# Side-chain swaps in a minibinder against a SocA-like Panacea domain

The target was the antitoxin SocA-like Panacea domain-containing protein from Gammaproteobacteria.

Target sequence: MKTPALKKLQQIIAHCIAYGAMKDGKITKTKLAKLVYLIDFAKFYKFLVHKTGFEYKKLPYGPVTVEFFSVLEYMVAHGLILEEQKGIARLFSLIEEPEGTLLSTQEIELIREVAQKWCQHNTESIVDFTHEQLPWRISRDNEVIPYELITQEEPEQVY

Starting minibinder: MTLIERVKKAIASVEQDQAEFKAAREALRKRAAETGDPKLLKEAGNIGYDRIMEAIFTAKISFLQVDLDELEAEAQ

Every structure and outcome described here came from computed predictions of the interface, not from measurement.

## Variant 1: G48->Q

Swapping G48->Q in binder helix 3 gave a predicted loss. The glycine had only grazed target N142, whereas the glutamine packed against it. That added contact did not explain the loss, and the starting sequence remained the working design.

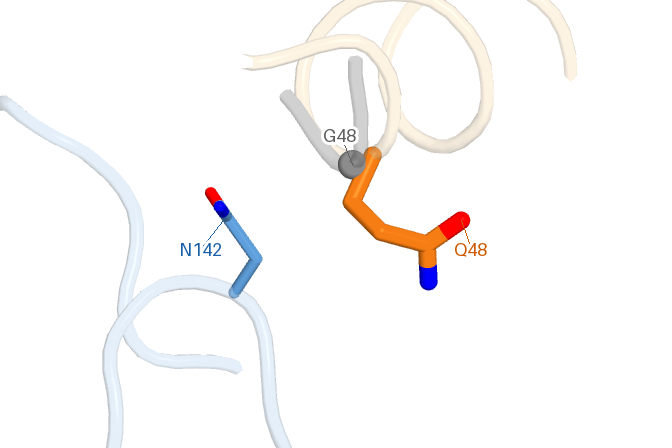
G48->Q beside target N142, with the old side chain in gray, the new one in orange and target residues in blue. Each close-up shows one of several predicted models, with close polar atoms joined by dashes; a bond that most other predictions lack is treated as absent in the text.

## Variant 2: Y49->F

With Y49->F in helix 3, predicted affinity fell sharply. The tyrosine had rested against target L59, P60 and Y61, and the variant could not be placed reliably on the target. Phenylalanine keeps the ring and lacks only the hydroxyl, so the old packing offered no clear reason for so large a fall.

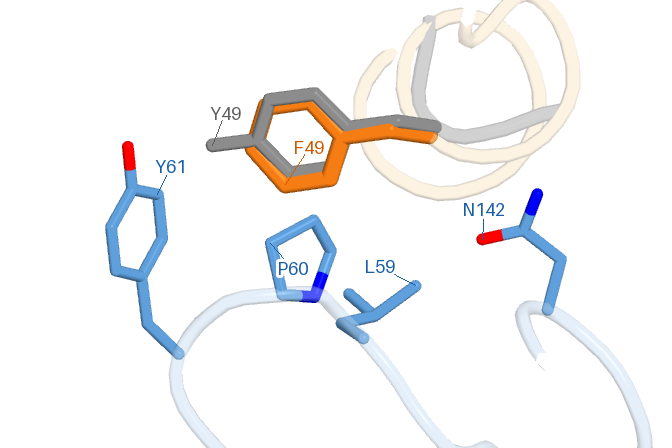
Y49->F laid onto the earlier pose, with target L59, P60, Y61 and N142.

## Variant 3: R6->K

R6->K in helix 1 brought a large predicted loss. The arginine had hydrogen-bonded to the backbone of target V76 and A77, and with lysine no convincing complex emerged. Since the positive charge was preserved, the position probably depended on arginine's reach and its broad guanidinium group, which can span neighboring backbone carbonyls.

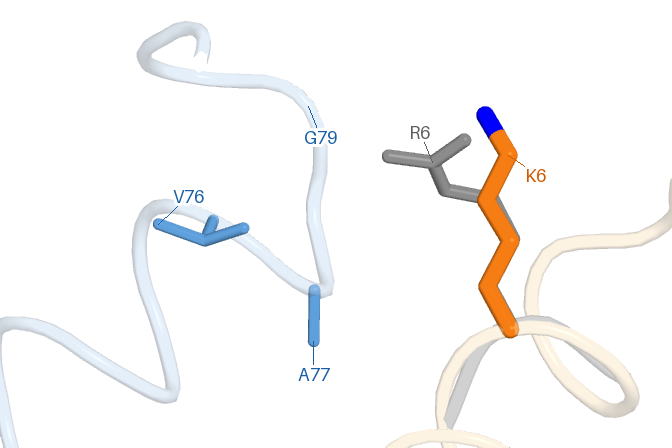
R6->K superimposed on the earlier pose, near target V76, A77 and G79.

## Variant 4: A10->R

A10->R in helix 1 produced a large predicted gain and was carried forward. Alanine had scarcely reached target E73 and A77. Arginine formed salt bridges with target E73 and E83 and lay against V76 and A77, while binder L64 picked up packing on target E73. Pairing with the acids apparently outweighed the nearby positive charge of target R90.

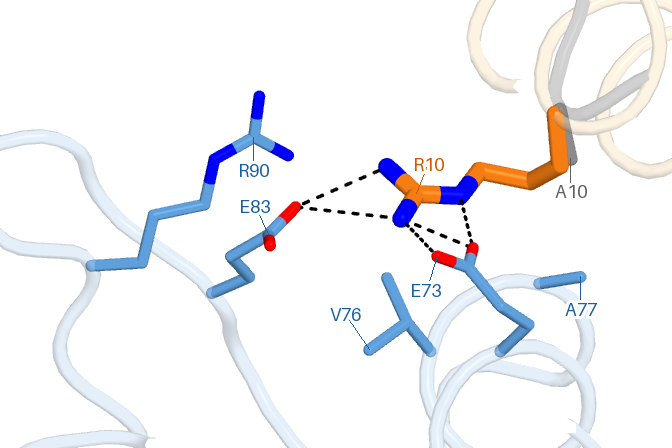
A10->R among target E73, V76, A77, E83 and R90.

## Variant 5: R10->N

Predicted affinity dropped steeply when the new working design took the swap R10->N. Where arginine had bridged target E73 and E83, the asparagine variant had no dependable pose. A short, neutral amide presumably could supply neither the reach nor the charge, and the arginine stayed.

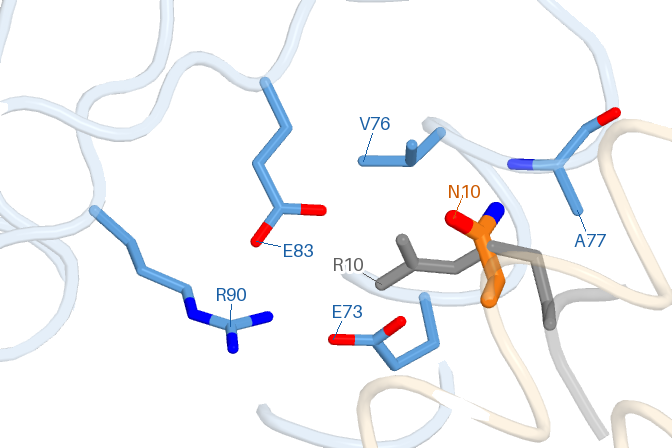
R10->N with target E73, V76, A77, E83 and R90.

## Variant 6: S13->E

One turn farther along helix 1, S13->E raised predicted affinity and joined the working design. Neither serine nor glutamate held a consistent contact with the target, so the interface did not account for the gain. Glutamate favors helices more than serine does and might have steadied the binder itself, though that was only conjecture.

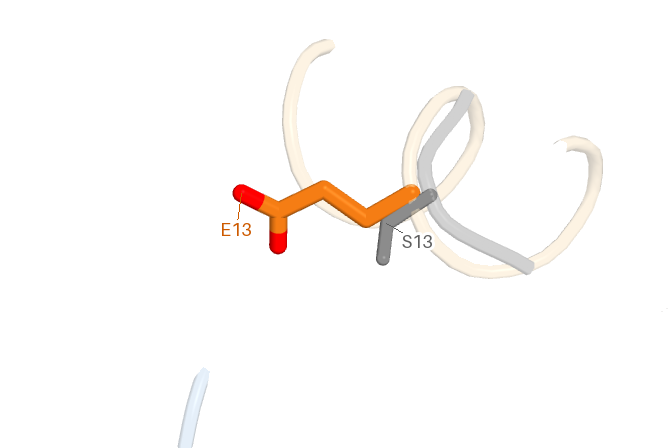
S13->E, with no target residue close enough to be drawn.

## Variant 7: V7->G

The helix 1 swap V7->G led to a large predicted loss. Valine had made only glancing contact with target A77 and H78, yet without it the binder's placement became uncertain. Glycine removes side-chain packing and loosens helices, so it may have undermined the segment that presented binder R6 and R10.

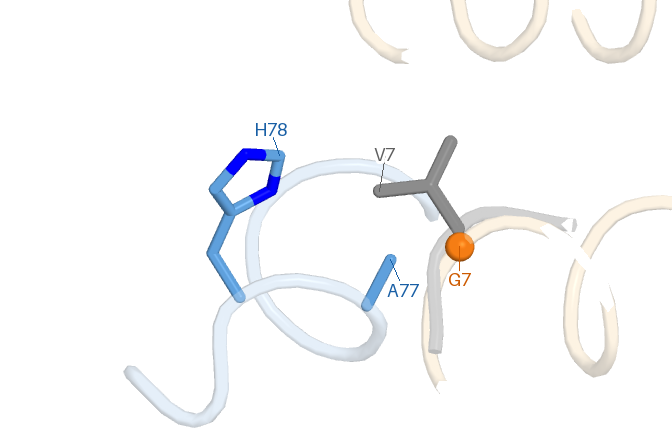
V7->G next to target A77 and H78.

## Variant 8: K60->A

Predicted affinity rose with K60->A in helix 3, and the swap was kept. Lysine had packed against target F69 and E73 and formed a salt bridge with E73, but it also sat near the like charge of target K29. Alanine instead made a backbone hydrogen bond to target S70. Relief of repulsion or crowding plausibly repaid the lost salt bridge, especially as binder R10 already paired with target E73.

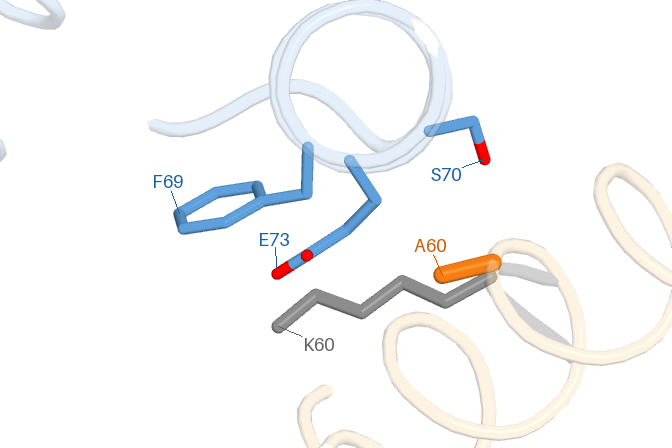
K60->A facing target F69, S70 and E73.

## Variant 9: R10->P

R10->P caused a large predicted loss. The arginine's salt bridges and its packing on target V76 and A77 gave way to a complex too uncertain to interpret. Proline carries no charge for target E73 and E83, and with no backbone amide hydrogen it probably disturbed helix 1 as well.

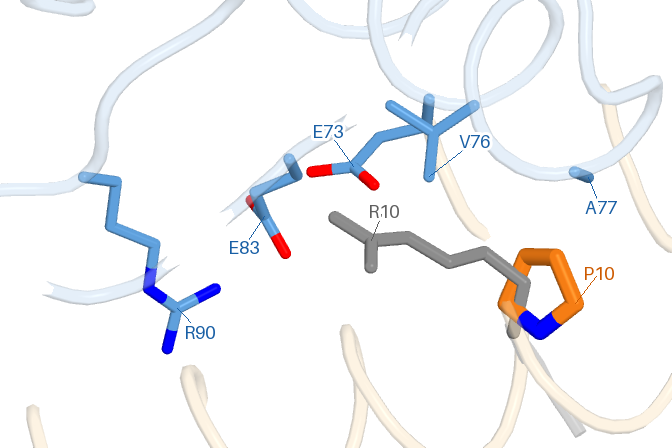
R10->P laid onto the earlier pose, with target E73, V76, A77, E83 and R90.

## Variant 10: E43->H

In helix 2, E43->H lowered predicted affinity greatly. Glutamate had hydrogen-bonded to target Y61, which histidine merely brushed. A flexible carboxylate may have suited that tyrosine better than an imidazole ring did, but the missing bond need not have explained the whole loss, since the swap also changed the helix's charge and local shape.

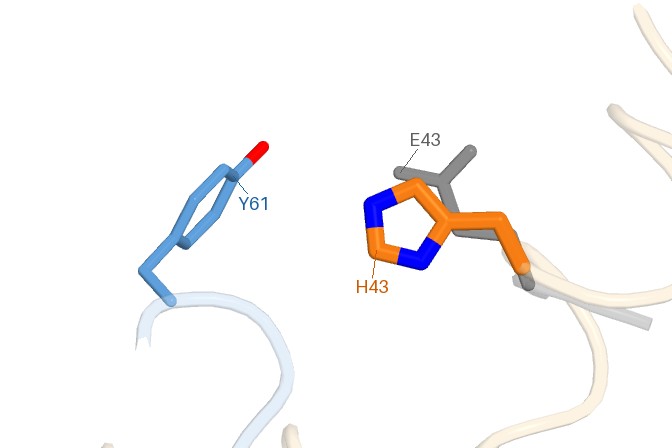
E43->H beside target Y61.

## Variant 11: Y49->H

Y49->H left predicted affinity about level, and the working design kept its tyrosine. Histidine covered the same patch of target L59, P60 and Y61, suggesting that another flat ring could serve there. Binder M53 gained packing on target L59, and binder I56 on target V64, without a net benefit.

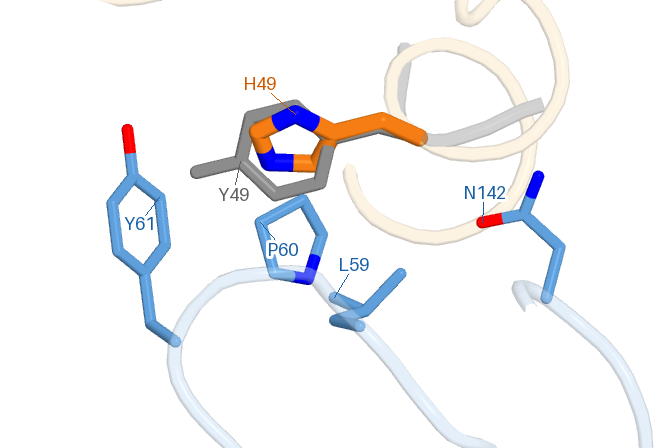
Y49->H against target L59, P60, Y61 and N142.

## Variant 12: A60->F

A large predicted loss followed A60->F. In place of alanine's backbone hydrogen bond to target S70, the ring packed on target V66, F69 and S70. Elsewhere, binder V14 came off target E73, binder I56 came off target F69, and binder D17 lost its salt bridge to target R90. The bulky ring seemed to wedge the surfaces apart, consistent with alanine also having outperformed lysine here.

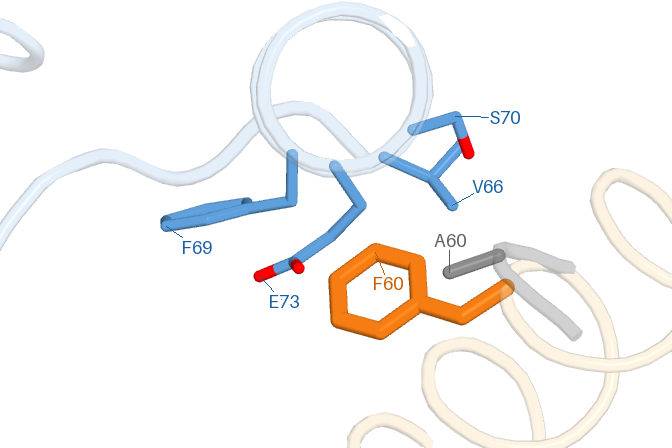
A60->F among target V66, F69, S70 and E73.

## Variant 13: L3->H

Near the start of helix 1, L3->H gave a predicted loss. Histidine retained leucine's packing on target H78 and added a hydrogen bond to it, but binder R6 lost its bond to the backbone of target V76. The new polar contact may have come at the expense of a more useful one.

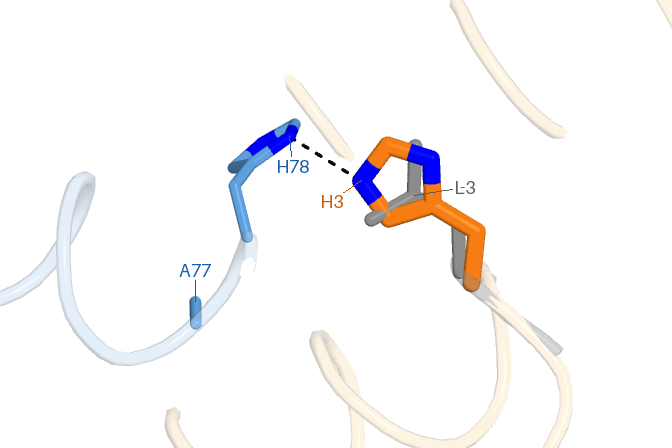
L3->H near target A77 and H78.

## Variant 14: D67->T

Predicted affinity fell with D67->T in helix 3. Aspartate had packed against target Y74 and hydrogen-bonded to target H78, whereas threonine only leaned on H78. The bond from binder E43 to target Y61 also disappeared. A neutral, branched side chain was probably a poorer partner for the histidine than the carboxylate had been.

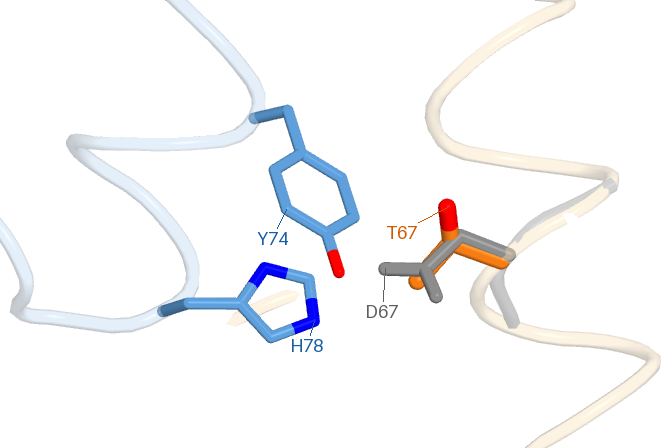
D67->T with target Y74 and H78.

## Variant 15: L64->K

L64->K, also in helix 3, resulted in a large predicted loss. Leucine had packed against target E73, and although lysine might have paired with that acid, the variant found no well-defined position on the target. The site likely needed nonpolar bulk, since a charge is costly to enclose between packed helices.

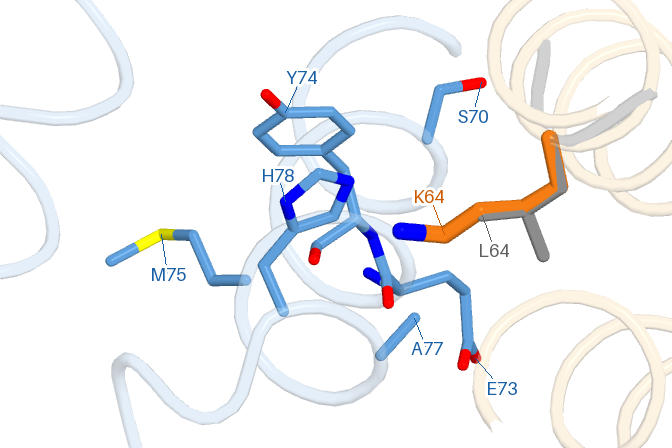
L64->K superimposed on the earlier pose, with target S70, E73, Y74, M75, A77 and H78.

## Variant 16: R10->E

The charge reversal R10->E sent predicted affinity far down. Glutamate still packed on target E73, V76 and A77, but it put a negative charge beside target E73 and E83, where arginine had made salt bridges. Binder E13 also came close to target E83. With packing largely preserved, the result pointed to charge as a central requirement at position 10.

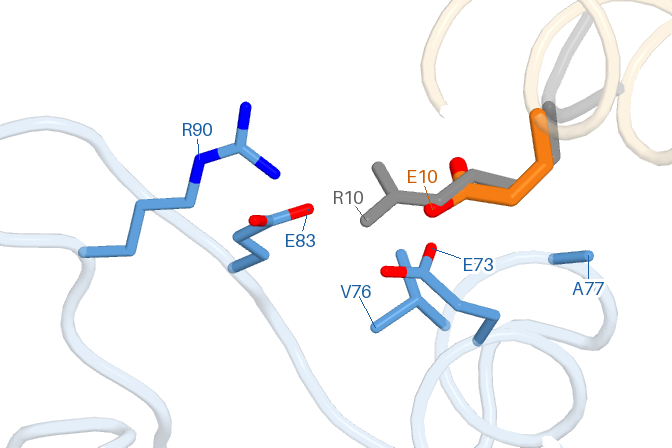
R10->E among target E73, V76, A77, E83 and R90.

## Variant 17: Y49->F

Y49->F, now made in a binder carrying R10, E13 and A60, left predicted affinity essentially unchanged and was not adopted. Phenylalanine packed on target L59, P60 and Y61 as tyrosine had. Binder E43 lost its hydrogen bond to target Y61 at no evident cost, so that bond alone was unlikely to explain the E43->H result. The same swap had brought a large predicted loss in the starting sequence, and the intervening changes may have made the interface more tolerant.

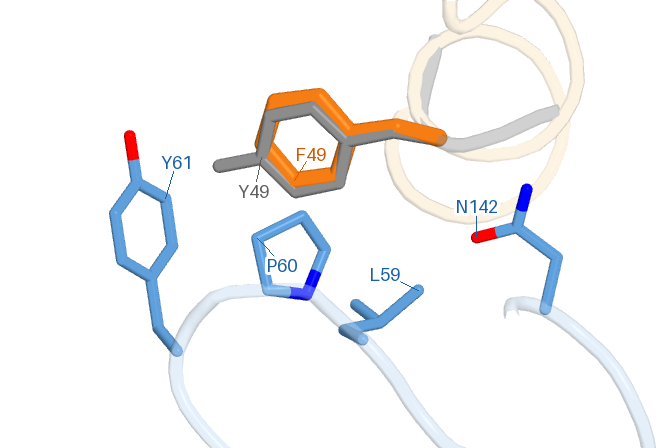
Y49->F against target L59, P60, Y61 and N142.

## The final design: A10->R, S13->E and K60->A

The best design combined A10->R, S13->E and K60->A. It showed a large predicted gain over the start, and its interface was modelled with confidence.

Final minibinder: MTLIERVKKRIAEVEQDQAEFKAAREALRKRAAETGDPKLLKEAGNIGYDRIMEAIFTAAISFLQVDLDELEAEAQ

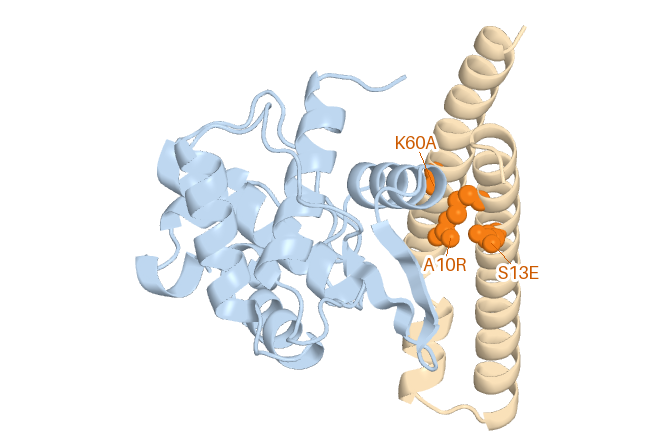
The whole final complex, with the target in pale blue, the binder in pale orange and the side chains changed by A10->R, S13->E and K60->A as orange spheres.

## What the predictions favored

On binder helix 1, the predictions favored arginine at position 10, long and positive enough to pair with target E73 and E83, and arginine over lysine at position 6, against the backbone of target V76 and A77. Binder L3 packed on target H78, and glutamate helped at position 13 without a steady target contact. On helix 2, glutamate was preferred to histidine at position 43.

On helix 3, the favored pattern was a small residue at 60, leucine at 64 and aspartate at 67, beside target Y74 and H78. Position 49 presented a ring to target L59, P60 and Y61, with tyrosine the safest choice because phenylalanine was tolerated only in the later background. Binder V14, D17, N46, I52, I56, F63 and E70 completed the interface, but their alternatives went untested.

The predictions argued against glycine at 7, an acid, a short amide or proline at 10, bulk at 60 and lysine at 64. They also disfavored swaps that added a local contact while displacing established ones elsewhere.